The starting design is an 85-residue minibinder directed at a cysteine peptidase family C39 domain-containing protein from Gammaproteobacteria. All structures and outcomes described here come from computation, with no laboratory measurement.

Target sequence: MNKNQLVVQEDEWGCGVACVASLLGITYIDAMDRLQEANLHKIDFANEGLELEPIISVLKKAGMRVSIENNLKLWPIGTIAFLNENDGDYKGSGHYLLRTTEGWMDPWYNVLYQNPQPRQAKFRKLLPRNTSVQAALVPEAG

Starting binder sequence: GPRREKNYTPAMHETVTATWVVMRDARRAGLLTDDAYRALWAELFGQVDAAELEAFQDRLARDHGALAPAVGRAQRRWAELRRRE

Backbone model:
């Protein structure tokens, strides 16, 4: 299922959208539409942030069940992790990354280094320093 | 700029959703490019009150004539819902 595709977040709020697109092997816009449909009670996740519930719903409709974890020692392939930075640039907003065979797909790898550079996605070998996993969506064994 | 608070009634929630569906279906049908759709998406979900939403719907129908019948249906449905509010 994991296609090892780098997906750049096309919006400042779009890291979770990019992770869903990469995980499901669909386009960013298709993932955005599915997440918007799942998030209709809030009508605009761009201003409210993308919560775990719409992501879980989209994954379930795609045939993928996940459980919420926050303290695993190893993260399985297909895990979407929501990170807090302890002292960093995420500052309470958090950031989504996807665990793949190539490492952690980070939809906005260059968030810290260059502004106003175009956003870049990259695979990280390790989660960014000074972060902690607030919650993660871990694929369930089927 | 500063975040503007949305002043949405239930009828406005339904109308925003219906307008989004028009745009989504139009993109899927090839009537909007991906870039046009994303720009329109950002505009639609940036509207904070009824006046802005009405103006957006008028612009959408005017600037994208192929969508005008579907936009018109959403506008008429919204008018009906507002009479009940």
């Amino acid at each position: 299922m994991n296609k090892n595709q780098l997906v750049v977040q096309e919006d400042e709020w779009g890291c979770g959208v990019a992770c869903v697109a990469s995980l499901l092997g669909i386009t960013y816009i298709d993932a955005m539409d599915r997440l918007q449909e799942a998030n209709l009670h809030k009508i605009d996740f761009a201003n409210e942030g993308l919560e775990l519930e719409p992501i879980i719903s989209v994954l379930k409709k795609a045939g993928m069940r996940v459980s919420i974890e926050n303290n695993l020692k190893l993260w399985p392939i297909g895990t979407i992790a929501f990170l807090n930075e302890n002292d960093g640039d995420y500052k309470g907003s958090g950031h989504y990354l996807l665990r793949t065979t190539e490492g952690w797909m980070d939809p906005w790898y260059n968030v810290l280094y260059q502004n106003p550079q175009p956003r870049q996605a990259k695979f990280r070998k390790l989660l960014p320093r000074n972060t902690s996993v607030q919650a993660a969506l871990v694929p369930e064994a089927g | 700029g500063p975040r503007r608070e949305k002043n949405y009634t239930p009828a406005m929630h339904e109308t925003v959703t219906a307008t989004w569906v028009v745009m989504r279906d139009a993109r899927r049908a090839g009537l909007l490019t991906d870039d046009a759709y994303r720009a329109l998406w950002a505009e639609l979900f940036g509207q904070v009150d009824a006046a802005e939403l009405e103006a957006f719907q008028d612009r959408l129908a005017r600037d994208h004539g192929a969508l005008a019948p579907a936009v018109g249906r959403a506008q008429r449905r919204w008018a009906e819902l507002r009479r009940r509010e």

The binder lays its first two helices against a largely helical surface of the target. From helix 1, Trp20 rests on the target's Gln36, Glu37 and Leu40, while Arg24 and Arg27 pair with nearby acidic residues. From helix 2, Tyr37, Trp41 and Phe45 cover a patch that includes the target's Trp13, Ile29, Met32 and Gln36, and Arg38 reaches its Glu10 and Asp11. The binder's N-terminal loop touches the target's Ile43 and Asp44. Each round makes one or more substitutions in the binder, starting from the best design so far, called the template.

In round 1, when Tyr37Asn is introduced into the template, predicted binding is greatly weakened. Tyr37 packs against the target's Ile29, Met32 and Asp33 and also hydrogen-bonds to Asp33. Asparagine can form hydrogen bonds, but probably lacks the reach and surface to do both jobs. The variant cannot be placed reliably on the target, and Tyr37 stays.

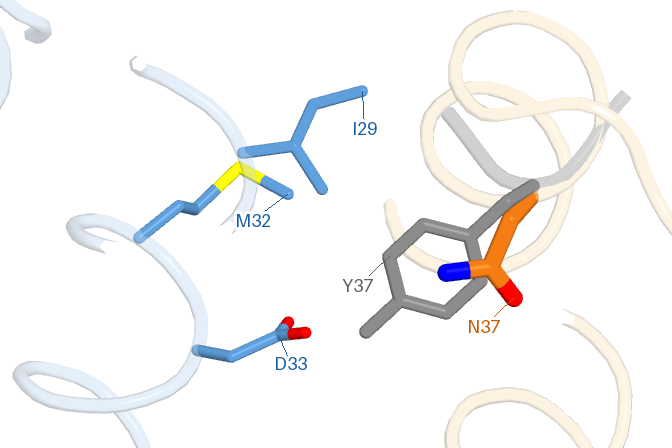
Tyr37Asn overlaid on the template's pose near Ile29, Met32 and Asp33, with the old side chain gray, the new one orange and target residues blue. In every panel, a dashed line is a polar contact in that particular model; the text goes by what most predictions agree on, which may be fewer bonds.

Round 2 combines Trp20His with Tyr37Asn. Judged against the template, the pair confers sharply diminished predicted binding, again with no dependable pose. Histidine offers a smaller, more polar ring than the tryptophan lying across the target's Gln36, Glu37 and Leu40. Since Tyr37Asn is very damaging alone, however, the histidine's own effect cannot be read. Neither is kept.

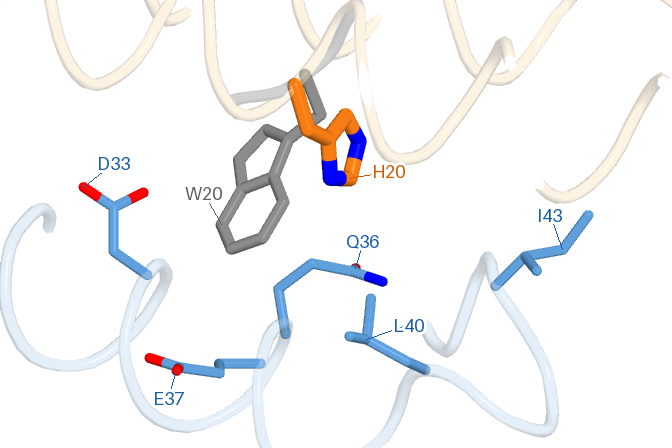
Trp20His overlaid on the template's pose, with target residues Gln36, Glu37 and Leu40.

In round 3, Phe45Val may render the binder far less potent than the template, according to the prediction. The binder's Phe45 packs on the target's Gln36 and Ile43, whereas the valine variant finds no convincing position. Valine is hydrophobic too, but it is short and branches close to the backbone, so it likely falls short of that surface and suits the helix less well. The template is unchanged.

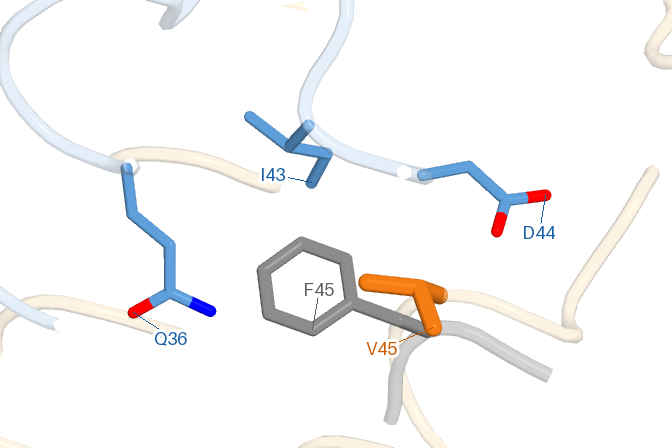
Phe45Val beside target residues Gln36, Ile43 and Asp44.

Round 4 introduces Trp41Phe and Ala42Asn. Carrying both, the binder is predicted to bind far better than the template. Trp41 packs on the target's Trp13, Met32 and Ala46; the smaller Phe41 keeps Trp13 and Met32 and trades Ala46 for the target's Gln36 and Phe45. Where Ala42 has no lasting contact, Asn42 hydrogen-bonds to the target's Asp11 and Trp13, as befits an amide that can both donate and accept. The binder's Arg38 loses its salt bridge to Glu10. A better-fitting ring and new polar bonds could each contribute, but their shares are not separated. This variant becomes the template.

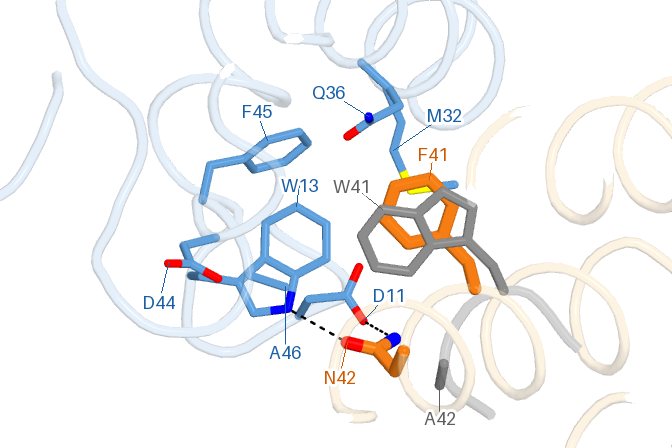
Trp41Phe and Ala42Asn among target residues Asp11, Trp13, Met32, Gln36 and Phe45.

Round 5 tests Tyr37Trp, with which affinity for the target will probably decrease steeply. No trustworthy pose emerges to replace the tyrosine's contacts with the target's Ile29, Met32 and Asp33. Tryptophan is aromatic, but bulkier and without the hydroxyl. Together with round 1, this suggests that the site needs tyrosine's particular shape and hydrogen-bonding geometry, and Tyr37 is retained.

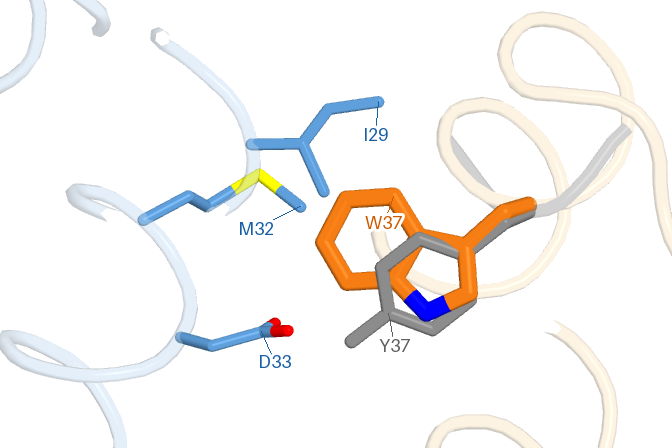
Tyr37Trp overlaid on the template's pose, with target residues Ile29, Met32 and Asp33.

In round 6, with Phe41Lys in place, the modelled target is engaged far worse than by the template. Lysine forms a salt bridge to the target's Asp33 but gives up the ring's packing on Trp13, Met32, Gln36 and Phe45. Elsewhere, the binder's Arg38 regains Glu10, but Tyr37 loses Met32, Arg28 loses its own bridge to Asp33, and Arg3 loses a hydrogen bond to the backbone of Asn47. An ion pair appears to be a poor exchange for nonpolar packing here, so Phe41 stays.

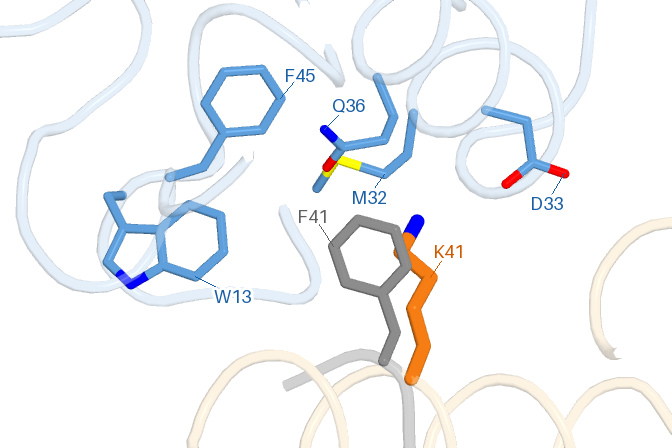
Phe41Lys with target residues Trp13, Met32, Asp33, Gln36 and Phe45.

In round 7, when Arg3Met and Arg24Ile are introduced together, predicted binding falls markedly. In the template, Arg3 hydrogen-bonds to the backbone of the target's Asn47, and Arg24 lies against Asp33. The variant has no reliable placement. Removing positive charge opposite an acidic surface is a plausible cause, though neither substitution can be singled out. Both are discarded.

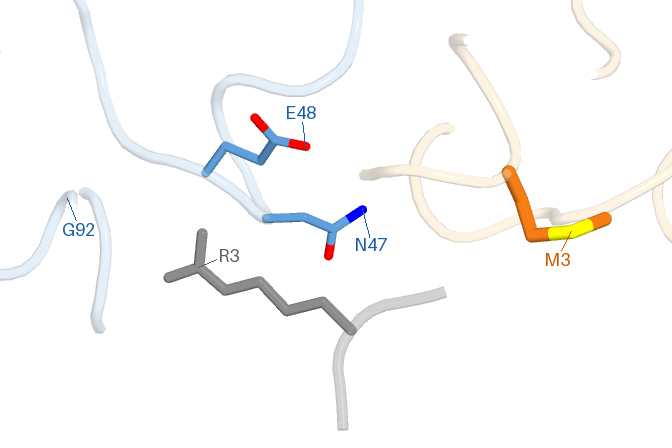
Arg3Met overlaid on the template's pose near target residues Asn47, Glu48 and Gly92.

Round 8 pairs Tyr8Leu with Arg27Tyr. Judged against the template, they confer essentially no change in predicted binding. Leu8 packs on the target's Ile43 as Tyr8 does, and Tyr27 maintains the contact with Ile29 while forgoing arginine's salt bridge to Asp30. Preserved packing may be enough at these positions, although opposing effects could also cancel. The template stands.

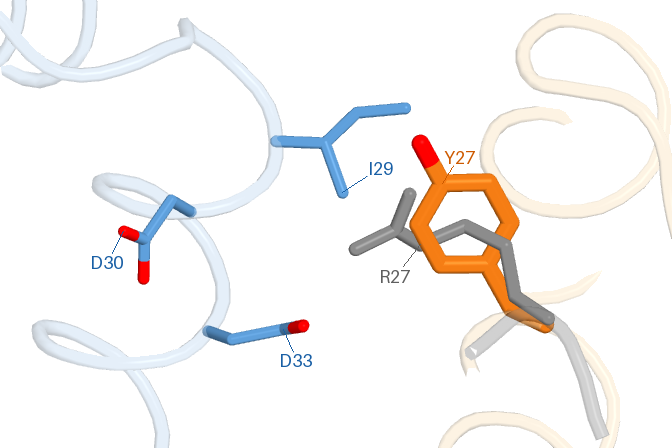
Arg27Tyr beside target residues Ile29, Asp30 and Asp33.

In round 9, Ala18Glu with Asn42Arg may render the binder less potent than the template in the model. Position 18 has no steady target contact before or after. Arg42 replaces the hydrogen bonds to the target's Asp11 and Trp13 with salt bridges to Glu10 and Asp11, and packs on Asp11. The binder's Arg24 and Arg38 also gain salt bridges and its Phe45 touches Asp44, while Arg28 loses Asp33. These gains do not explain the decline. The short amide may fit better than arginine, or Glu18 may be unwelcome near an acidic target. Neither is carried forward.

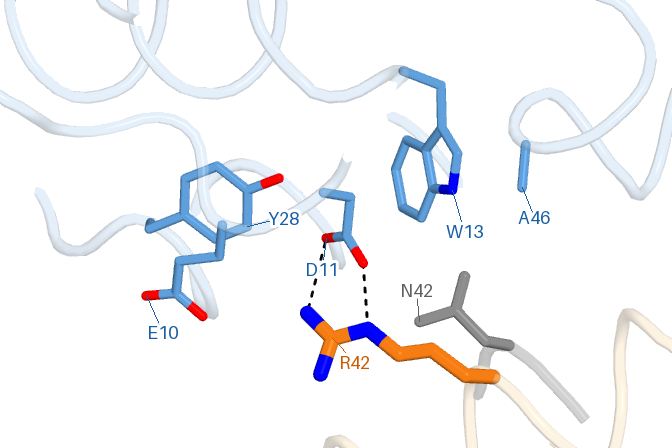
Asn42Arg with target residues Glu10, Asp11 and Trp13.

Round 10 makes the substitution Val21Arg. Carrying it, the binder is expected to bind better than the template. Val21 makes no persistent contact, but the long arginine reaches the target's Glu37 and forms a salt bridge. The binder's Arg24 now pairs with Glu37 too, and Arg3 packs on Glu48. In contrast to round 6, the charge is added without sacrificing an existing contact at that position, which probably explains why it helps. This variant becomes the template.

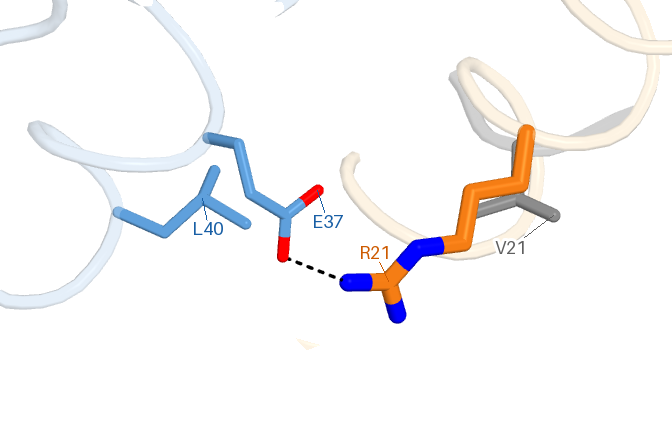
Val21Arg beside target residues Glu37 and Leu40.

Round 11 brings in Gln57Leu and Asp58Ala, with which affinity will probably stay put. Both positions lie in the binder's helix 3, and neither the old nor the new side chains make steady contact with the target. Their distance from the interface likely accounts for the neutral result, and they are not adopted.

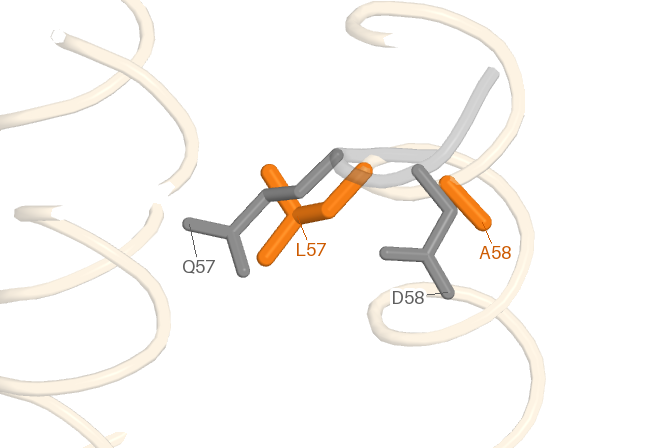
Gln57Leu and Asp58Ala, with no target residue near enough to be shown.

In round 12, with Asn42Tyr and Phe45Met in place, the target is predicted to be engaged far worse than by the template. Tyr42 still hydrogen-bonds to the target's Asp11 and Trp13 and adds packing on Asp11 and Ala46. Met45 touches Ile43 instead of the target's Gln36 and Phe45. The binder's Arg27 and Arg38 gain salt bridges, and Arg3 leaves Glu48. Losing the ring at position 45 would be a cause consistent with round 3, but the bulk of Tyr42 may also matter. Both are set aside.

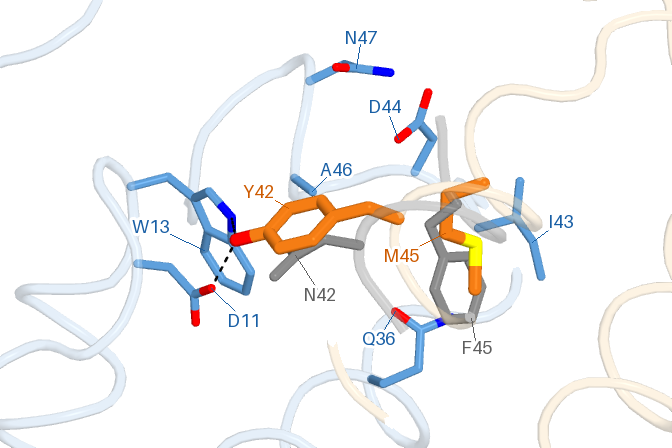
Asn42Tyr and Phe45Met among target residues Asp11, Trp13, Gln36, Ile43 and Ala46.

In round 13, when Trp20Asn is introduced, computed binding is severely weakened. The template's Trp20 spans the target's Asp33, Gln36 and Glu37, and without it the binder has no well-defined pose. Although these neighbors are polar, their side-chain carbons provide a packing surface, which a broad indole presumably covers far better than a small amide. Trp20 stays.

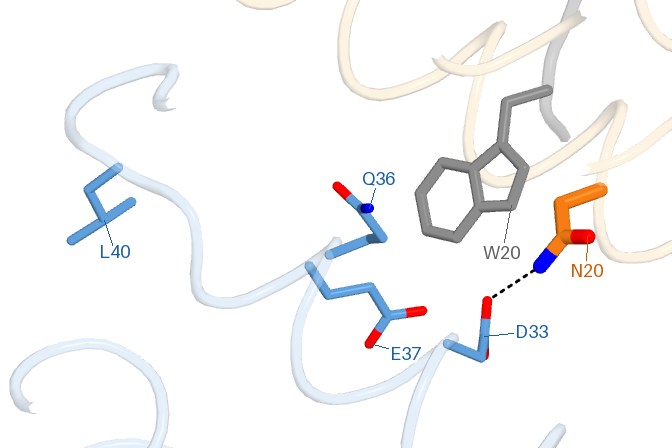
Trp20Asn with target residues Asp33, Gln36, Glu37 and Leu40.

Round 14 tests Asp34Leu. Judged against the template, it confers greatly diminished predicted binding, and the pose becomes uncertain. Asp34 packs on the target's Ile29, which might seem a natural partner for leucine, so this contact does not explain the result. Aspartate near the start of a helix can stabilize it, and that may be its role in helix 2. It is retained.

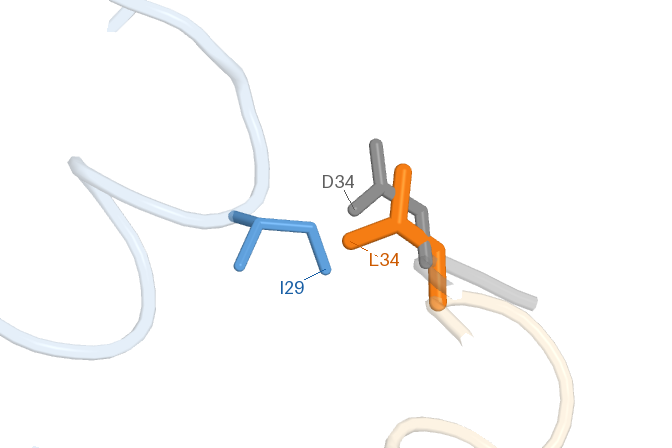
Asp34Leu beside the target's Ile29.

In round 15, Tyr8Phe with Trp20Arg may render the binder far less potent than the template, as modelled. Tyr8 packs on the target's Phe45 and Trp20 on Asp33, Gln36 and Glu37, but the variant cannot be positioned with confidence. Arginine complements the local charge yet lacks the broad ring. Rounds 8 and 13 make position 20 the likelier cause, without proving it. Neither substitution is kept.

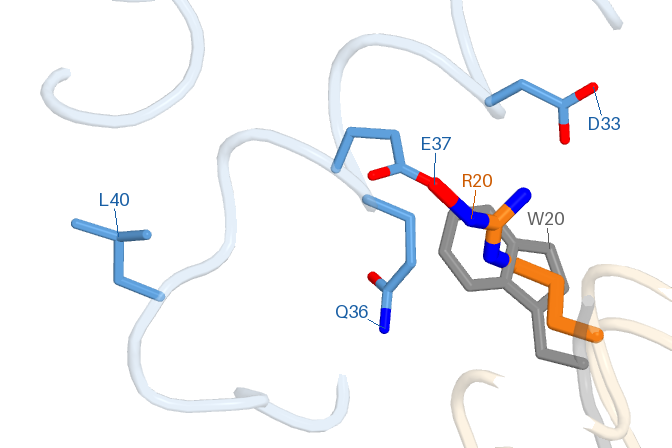
Trp20Arg with target residues Asp33, Gln36, Glu37 and Leu40.

Round 16 introduces Arg3Tyr. Carrying it, the binder is predicted to bind worse than the template. Arg3 packs on the target's Glu48, whereas Tyr3 holds no steady contact, although the backbone of the binder's Gly1 gains a hydrogen bond to Glu48. A flexible, positive side chain seems better suited to this acidic loop, and Arg3 stays.

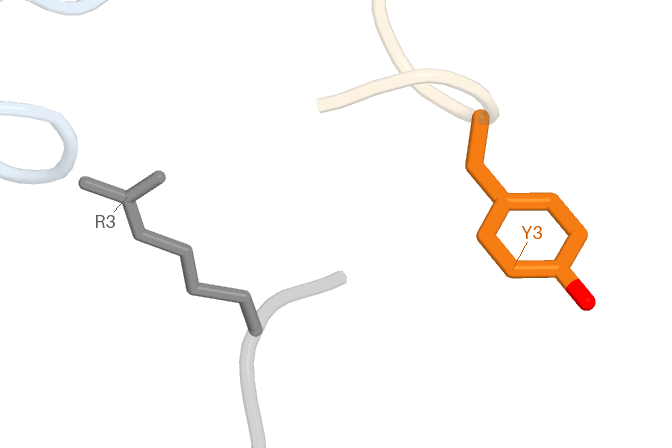
Arg3Tyr, with the template overlaid on the variant's pose and no target residue close enough to be shown.

The best design overall is that of round 10, carrying Val21Arg, Trp41Phe and Ala42Asn. Its interface is modelled with confidence, and it is predicted to bind far better than the starting design.

Final binder sequence: GPRREKNYTPAMHETVTATWRVMRDARRAGLLTDDAYRALFNELFGQVDAAELEAFQDRLARDHGALAPAVGRAQRRWAELRRRE

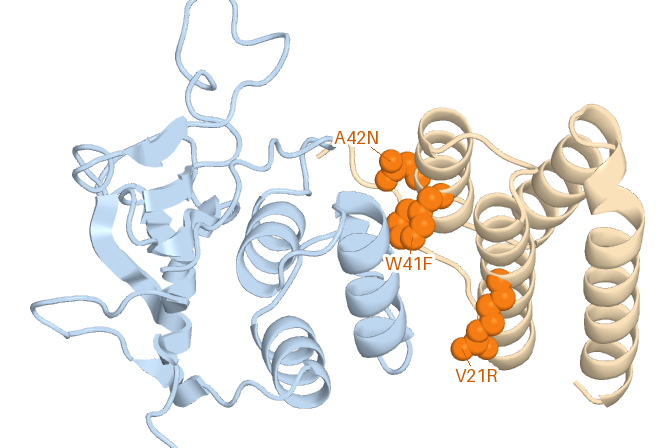
The final complex, with the target pale blue, the binder pale orange and the side chains that differ from the start as orange spheres.

For this target, the predictions favor an aromatic core on the binder's first two helices: Trp20 across the target's Asp33, Gln36 and Glu37; Tyr37 on Ile29, Met32 and Asp33; Phe41 against Trp13, Met32 and Gln36; and Phe45 against the target's Gln36 and Phe45. Around that core they favor a compact hydrogen-bonding residue, Asn42, facing Asp11 and Trp13, although its benefit is seen only together with Phe41. They also favor arginine at position 21 to reach Glu37, along with keeping the binder's Arg3, Asp34 and, less certainly, Arg24. Binder positions 8, 27, 57 and 58 appear more tolerant in the pairs tried. The changes to avoid are replacing the core rings with non-aromatic side chains, enlarging Tyr37, and trading established packing or hydrogen bonds for extra salt bridges.